Engineer: The target is the bacterial phosphocarrier protein HPr: MVETTVTVRHEVGLHARPAAIFVKTAQGFDSSITLTNLTRGSDPVDAKSIIAVFKIAIAKDHEVRIQADGPDEEAALQSLKGLIESNFGE

The starting nanobody, numbered sequentially along its chain, is: EVQLQASGGGFVQPGGSLRLSCAASGATVIVFTNGWFRQAPGKEREFVSAITPGSRPKHYYADSVKGRFTISRDNSKNTVYLQMNSLRAEDTATYYCAWGWAFLDEDDFQYWGQGTQVTVSS

Predicted starting complex, target first:
Amino acid sequence: MVETTVTVRHEVGLHARPAAIFVKTAQGFDSSITLTNLTRGSDPVDAKSIIAVFKIAIAKDHEVRIQADGPDEEAALQSLKGLIESNFGE
Amino acid sequence: EVQLQASGGGFVQPGGSLRLSCAASGATVIVFTNGWFRQAPGKEREFVSAITPGSRPKHYYADSVKGRFTISRDNSKNTVYLQMNSLRAEDTATYYCAWGWAFLDEDDFQYWGQGTQVTVSS
Repeated sequence: MVETTVTVRHEVGLHARPAAIFVKTAQGFDSSITLTNLTRGSDPVDAKSIIAVFKIAIAKDHEVRIQADGPDEEAALQSLKGLIESNFGE
Repeated sequence: EVQLQASGGGFVQPGGSLRLSCAASGATVIVFTNGWFRQAPGKEREFVSAITPGSRPKHYYADSVKGRFTISRDNSKNTVYLQMNSLRAEDTATYYCAWGWAFLDEDDFQYWGQGTQVTVSS
């Protein structure tokens, strides 16, 4: 199991297109992946579920924790962290 | 620093086949969306194919190449391939590999290789 903390800088946070891209990226990995909104103090949710990600209401400048556990956990973490840090390719 | 090296281009007769390779350094292919684009002289660059991150990738193809081209990835060699079969004169172009963090928009690709020339002519 690996984890990291990253800040979401996108104007809409993790909603709309950014959320769709994030969830689709997470679904490409075999590992279990969870996302926690540290700024709001949410429970961890399934990063592969768009509905679950919406429920933790990640807004601009919120700090989140990504956790990955599985055979491709390092690649999953690198890909999802890079996606957030690159502002979803924008 | 991510660097992409496209190779495998050449001269081929119509109906022939080529396999393009895109080798990467400074980054791991499975972490990115990997794509192929092409540009013929006097034309705009166009999307050819893409493969998404992860061990369960999705594969995408432009309509003009669907059924003839196959994108694949070999993670142990950190390389993306484009198998091009049943080549036609209109496939003549410089082919570029590109990588990006995001899903499937031409503007989402931040890293570009130099091109490799594919020429299909009788």

Analyst: All structures and binding outcomes here come from computation, and none has been measured.

Engineer: The first mutant has leucine in place of Ile30 in CDR1 and aspartate in place of Ser55 in CDR2. What changes?

Analyst: Ile30 grazes the target's Phe29 and Ala75. Ser55 hydrogen-bonds to the target's Asp30 and Asp72, and backbone to backbone with its Gly28. Predicted binding is reduced, and no reliable pose emerges. The new carboxylate may be repelled by those target aspartates, though the leucine could also contribute.

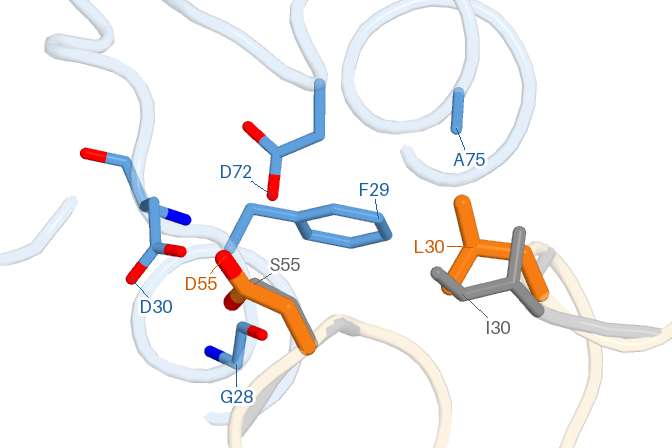
Leucine at 30 and aspartate at 55, laid onto the earlier pose near target Gly28, Phe29, Asp30, Asp72 and Ala75, with old side chains gray, new ones orange and target residues blue. Each close-up shows one of several predicted models, with close polar atoms joined by dashes; a bond that most other predictions lack is treated as absent in the text.

Engineer: What about lysine in place of Trp101, in CDR3?

Analyst: The tryptophan lies against Ser79, Gly82, Leu83 and Ser86 on a target helix. Predicted affinity decreases, and the nanobody's placement becomes uncertain. A flexible, charged chain is probably a poor substitute for a broad ring on this uncharged patch.

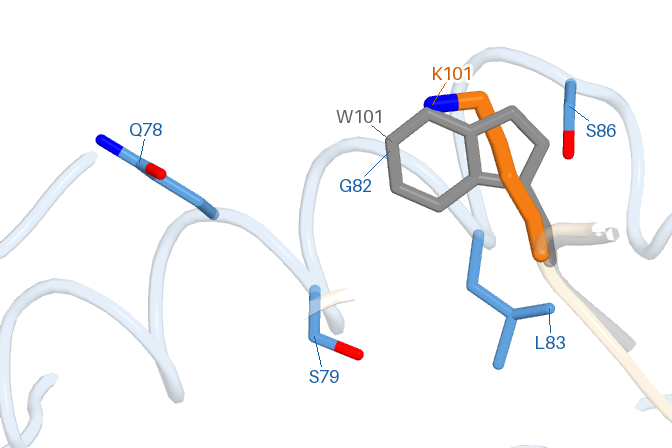
Lysine in place of Trp101, by target Ser79, Gly82, Leu83 and Ser86.

Engineer: And asparagine in place of Gly54, in CDR2?

Analyst: That glycine just brushes the target's Gly28 and Phe29. The mutant is a much poorer predicted binder, with no dependable pose. There may be no room for a side chain, or the loop may need a backbone shape that glycine allows.

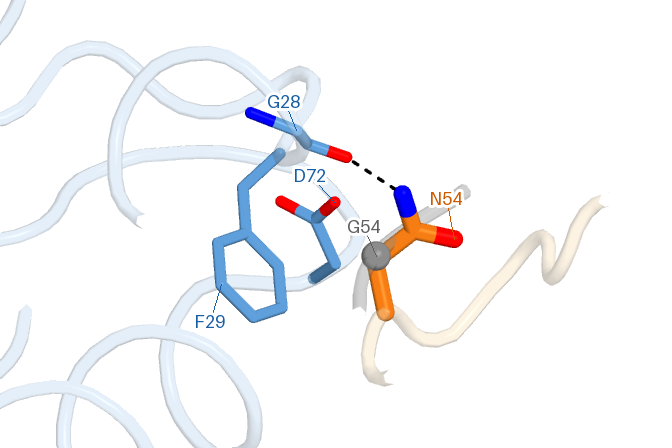
Asparagine in place of Gly54, near target Gly28, Phe29 and Asp72.

Engineer: How does threonine in place of Lys58 fare?

Analyst: This CDR2 lysine has no lasting contact with the target. Predicted binding is improved, so the mutant becomes the template. Thr58 hydrogen-bonds to the target's Lys24, and the nanobody's Arg56 gains a hydrogen bond to the backbone of target Phe29. Replacing a positive charge near Lys24 with a hydroxyl plausibly turns repulsion into attraction.

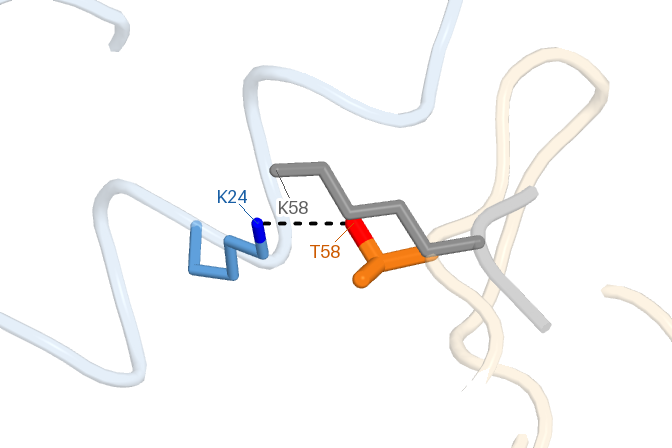
Threonine in place of Lys58, beside target Lys24.

Engineer: Suppose that template gets isoleucine in place of Val31.

Analyst: Val31, in CDR1, rests against the target's Ala75, Gln78 and Ser79, and its backbone hydrogen-bonds to Ser79. Predicted binding is essentially unchanged, so valine stays. Isoleucine makes the same contacts, suggesting that its extra carbon finds nothing more to touch.

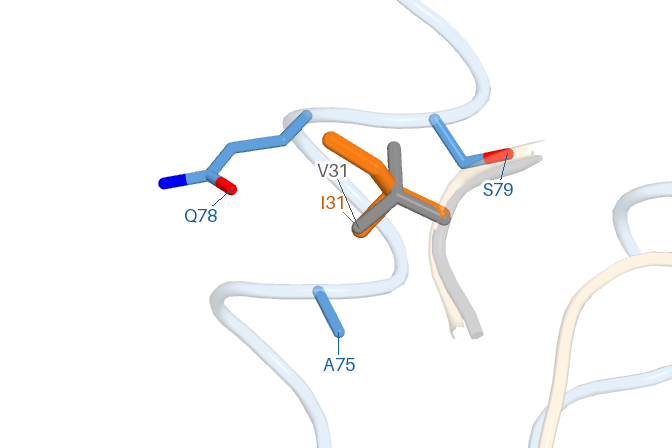
Isoleucine in place of Val31, with target Ala75, Gln78 and Ser79.

Engineer: What happens with phenylalanine in place of Pro53 and tyrosine in place of Arg56?

Analyst: Both are in CDR2. Pro53 sits against the target's Phe29. Arg56 touches target Gly28, hydrogen-bonds to the backbones of Gly28 and Phe29, and forms a salt bridge with Asp30, although it also lies near the like-charged Lys48. Predicted binding is far weaker, and the complex has no trustworthy arrangement. Added bulk or the loss of proline's rigidity could disrupt the loop, but this pair cannot separate the mutations.

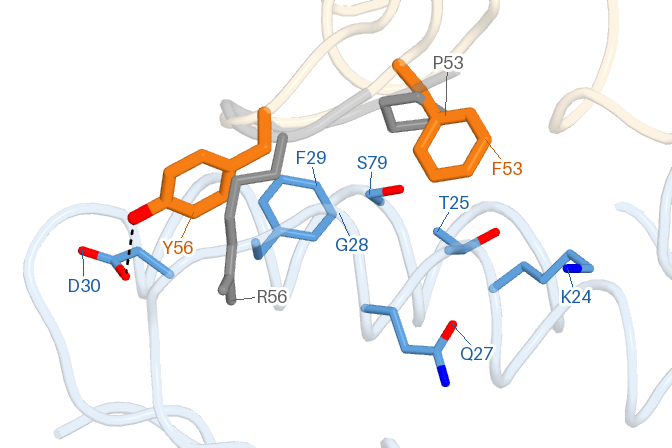
Phenylalanine at 53 and tyrosine at 56, near target Thr25, Gly28, Phe29 and Asp30.

Engineer: And serine in place of the nanobody's Ile30?

Analyst: The isoleucine only skims the target's Phe29 and Ala75. Predicted affinity holds about level, and the template is kept. Serine touches the same residues just as lightly, while the nanobody's Ala102 loses contact with target Ile21. Position 30 seems to contribute little in this template.

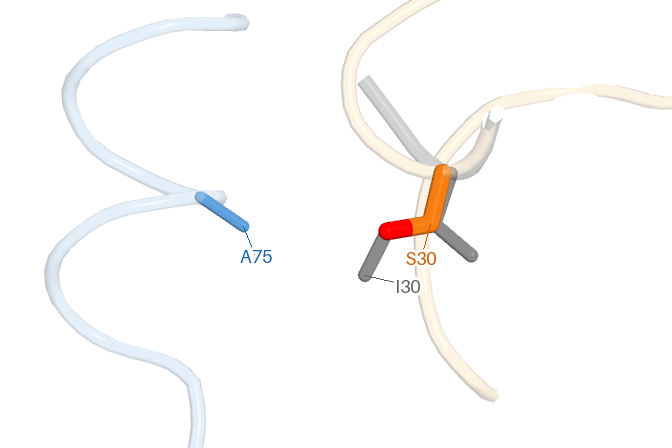
Serine in place of Ile30, near target Ala75.

Engineer: What does alanine in place of Gly54 do?

Analyst: The glycine, again, makes only glancing contact with the target's Gly28 and Phe29. The mutation is computed to be strongly unfavorable, leaving no credible pose. Since even a methyl group has this effect, as asparagine does, the loop probably needs glycine's small size or backbone freedom.

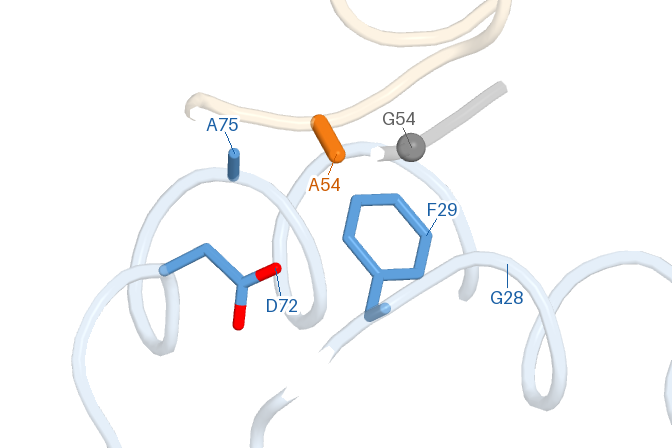
Alanine in place of Gly54, near target Gly28, Phe29, Asp72 and Ala75.

Engineer: How about phenylalanine in place of Arg56?

Analyst: The arginine supplies the salt bridge to target Asp30 and bonds to the backbones of Gly28 and Phe29. Predicted binding is about the same, so arginine remains. Phe56 keeps the backbone bond with Gly28 and lies across Gly28, Phe29 and Asp30, while the nanobody's Ser55 loses its bond to Asp30. Ring packing, and removing the charge near target Lys48, may offset the lost polar contacts. Tolerance of a ring here points toward Pro53 in the earlier pair, though that mutant carries tyrosine.

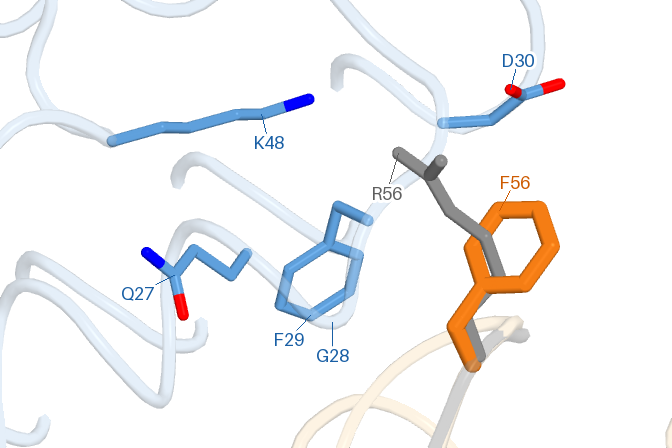
Phenylalanine in place of Arg56, with target Gly28, Phe29, Asp30 and Lys48.

Engineer: Take alanine in place of Ser55 together with tyrosine in place of Asp108.

Analyst: In this template, Ser55 bonds to the target's Gly28 backbone and Asp30, while Asp108 in CDR3 forms a salt bridge with target Arg17. Predicted affinity barely moves, and neither mutation is kept. Ala55 retains only the backbone bond, and Tyr108 meets target Gly89 and Glu90. Elsewhere in CDR3, Phe103 takes over from Ala102 against target Ile21, and Leu104 leaves target Arg17. Gains and losses may cancel.

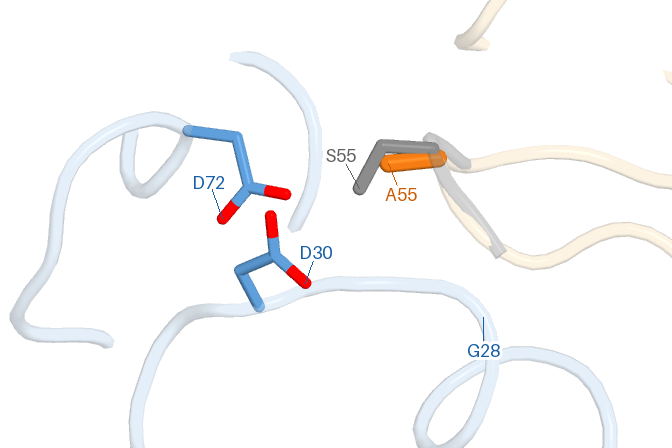
Alanine in place of Ser55, near target Gly28, Asp30 and Asp72.

Engineer: And asparagine in place of Ser55?

Analyst: The serine's partners are still the target's Gly28 and Asp30. Predicted affinity increases, making this the new template. Asn55 preserves the backbone bond to Gly28, and its side chain bonds to target Asp72 instead of Asp30. The longer amide probably reaches that carboxylate well, without the negative charge that aspartate brings.

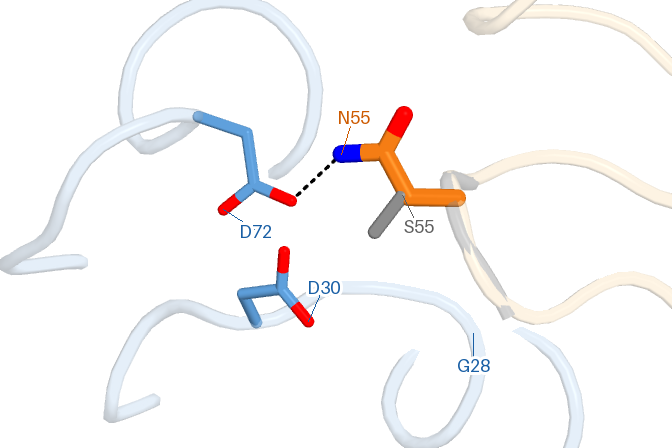
Asparagine in place of Ser55, with target Gly28, Asp30 and Asp72.

Engineer: What comes of asparagine in place of Phe32 and glutamine in place of Pro53?

Analyst: Phe32, in CDR1, has no persistent target contact, while Pro53 now nestles against the target's Thr25 and Phe29. Predicted binding is sharply reduced, and the pose is unresolved. Proline may provide both a snug fit and loop shape, and Phe32 may support the nanobody internally. Either loss could be responsible.

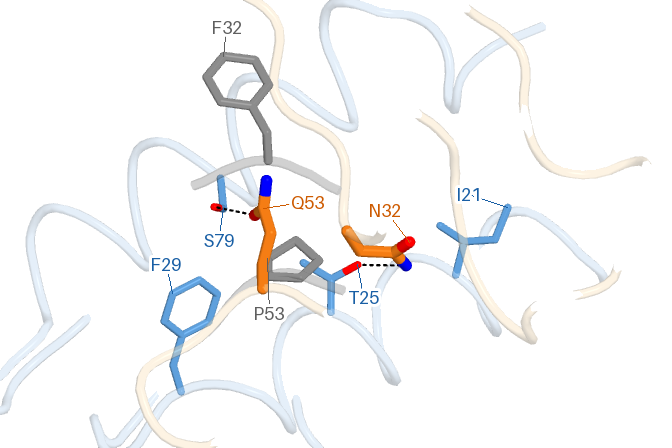
Asparagine at 32 and glutamine at 53, near target Ile21, Thr25, Phe29 and Ser79.

Engineer: Consider lysine in place of Trp101 with serine in place of Leu104.

Analyst: Trp101 covers the target's Ser79, Gly82, Leu83 and Ser86, and Leu104 leans on its Arg17 and Ile21. This is a far poorer predicted binder. Lys101 misses Ser79, and Ser104 hydrogen-bonds to Arg17 but gives up Ile21. That bond apparently cannot repay the nonpolar surface lost across both positions.

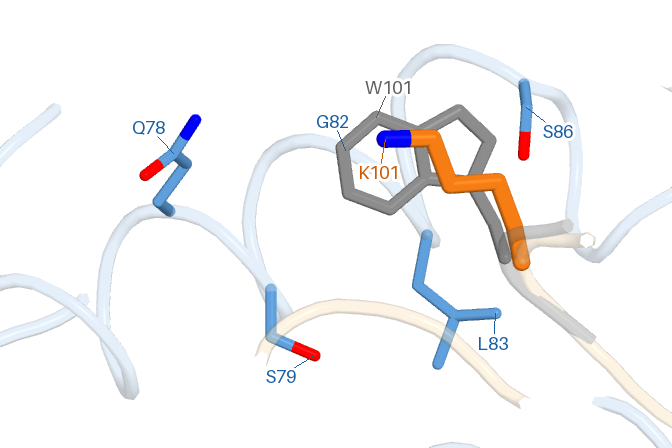
Lysine in place of Trp101, near target Ser79, Gly82, Leu83 and Ser86.

Engineer: And lysine in place of Trp101 alone, on this template?

Analyst: The tryptophan spans that same target patch, from Ser79 to Ser86. Predicted affinity decreases greatly. Lysine touches only Gly82 and Ser86, and the nanobody's Leu104 comes away from target Arg17 and Ile21. Lysine alone is thus enough for a large predicted loss, perhaps because the ring also steadies the rest of CDR3.

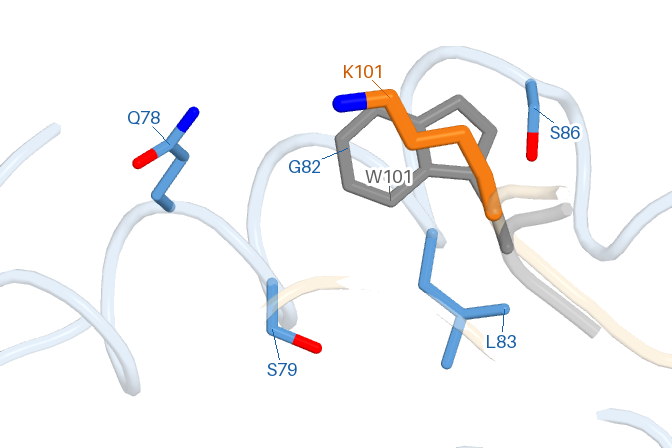
Lysine in place of Trp101, beside the target helix bearing Gly82 and Ser86.

Engineer: What about methionine in place of Asn34, in CDR1?

Analyst: Asn34 makes no steady contact with HPr. Predicted binding is effectively unchanged, and the template stands. Methionine does not engage the target either, which fits the lack of effect.

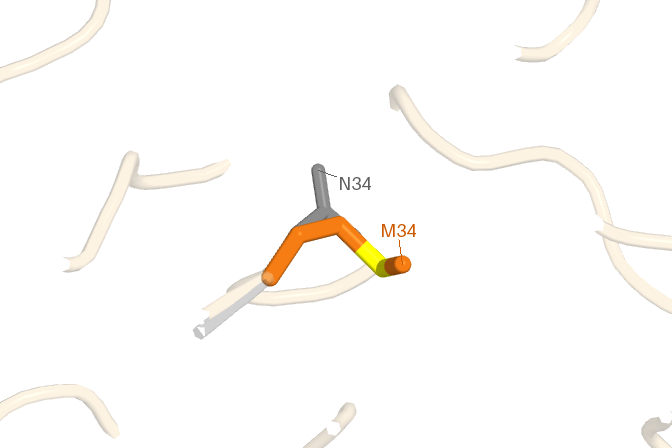
Methionine in place of Asn34, with no target residue close enough to draw.

Engineer: And alanine in place of Thr33 along with methionine in place of Asn34?

Analyst: Neither original CDR1 residue holds a contact with the target. Predicted binding is stronger, and both mutations enter the template. The new residues also stay clear of HPr, so contacts do not explain the gain. Because methionine alone is neutral, Ala33 or the combination seems responsible, possibly through loop shape.

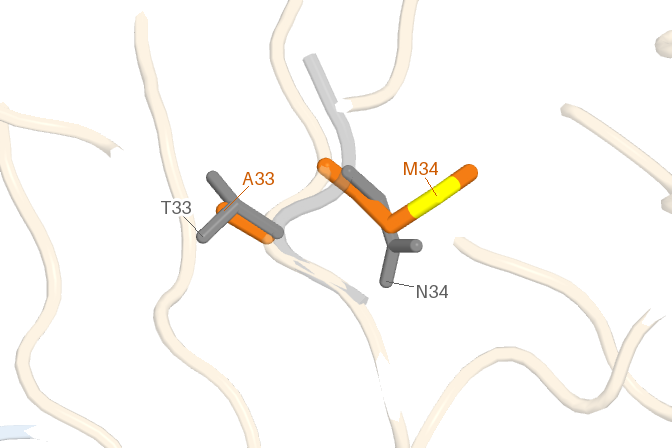
Alanine at 33 and methionine at 34, with no target residue near enough to show.

Engineer: With those in, how does lysine in place of Trp101 behave?

Analyst: The ring still lies over the target's Ser79, Gly82, Leu83 and Ser86. Predicted binding is much weaker. Lysine reaches only Ser86, so the likely cause is again poor coverage of the helix.

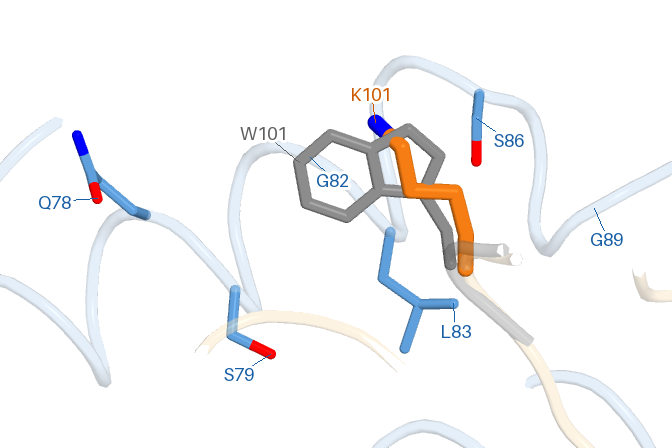
Lysine in place of Trp101, with target Ser79, Gly82, Leu83, Ser86 and Gly89.

Engineer: What about tyrosine in place of Trp101 and tryptophan in place of Phe103?

Analyst: Trp101 has those same helix contacts, and Phe103 presses against the target's Ile21 and Lys24. The pair is computed to be favorable and is carried forward. Tyr101 keeps Ser79, Gly82 and Leu83 but not Ser86. Trp103 keeps Ile21 and Lys24, and the nanobody's Ile30 settles against target Ala75. Tyrosine preserves a flat ring, and the larger ring at 103 may cover its partners better, but neither mutation can be credited alone.

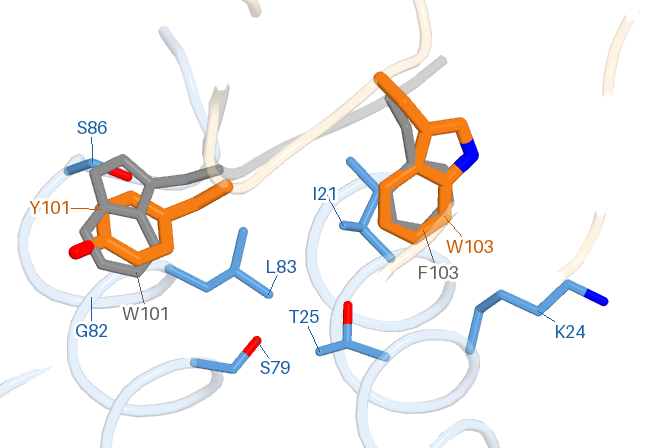
Tyrosine at 101 and tryptophan at 103, with target Ile21, Lys24, Ser79, Gly82 and Leu83.

Engineer: Which design is best overall?

Analyst: That one, carrying Ala33, Met34, Asn55, Thr58, Tyr101 and Trp103. It is a far better predicted binder than the starting nanobody, and its interface is modelled with confidence.

Its sequence is: EVQLQASGGGFVQPGGSLRLSCAASGATVIVFAMGWFRQAPGKEREFVSAITPGNRPTHYYADSVKGRFTISRDNSKNTVYLQMNSLRAEDTATYYCAWGYAWLDEDDFQYWGQGTQVTVSS

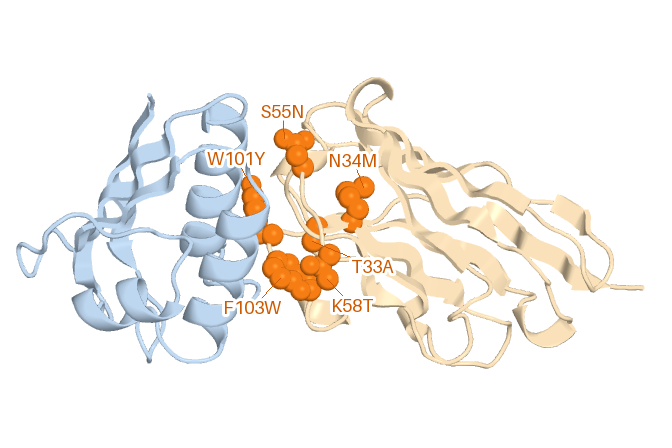
The whole final complex, with the target pale blue, the nanobody pale orange and side chains that differ from the start as orange spheres.

Engineer: So what does this target want from a binder?

Analyst: The predictions favor aromatic and nonpolar cover for its helices. That means a ring at nanobody position 101 over target Ser79, Gly82 and Leu83, and another at 103 over Ile21 and Lys24, flanked by Ala102 and Leu104. Valine or isoleucine at 31 suits the target's Ala75, Gln78 and Ser79.

In CDR2, they favor keeping Pro53 and Gly54, with the backbones of 55 and 56 bonding to target Gly28. Neutral polar side chains suit the charged target residues nearby: asparagine at 55 for Asp72 and threonine at 58 for Lys24. The salt bridges from nanobody Arg56 and Asp108 appear replaceable when other contacts form, and Ala33 with Met34 seems to help indirectly.

The clearest things to avoid are lysine at 101 and any side chain at 54. Aspartate at 55 and replacements for Pro53 also look unfavorable in the predictions, though each appears only alongside another mutation.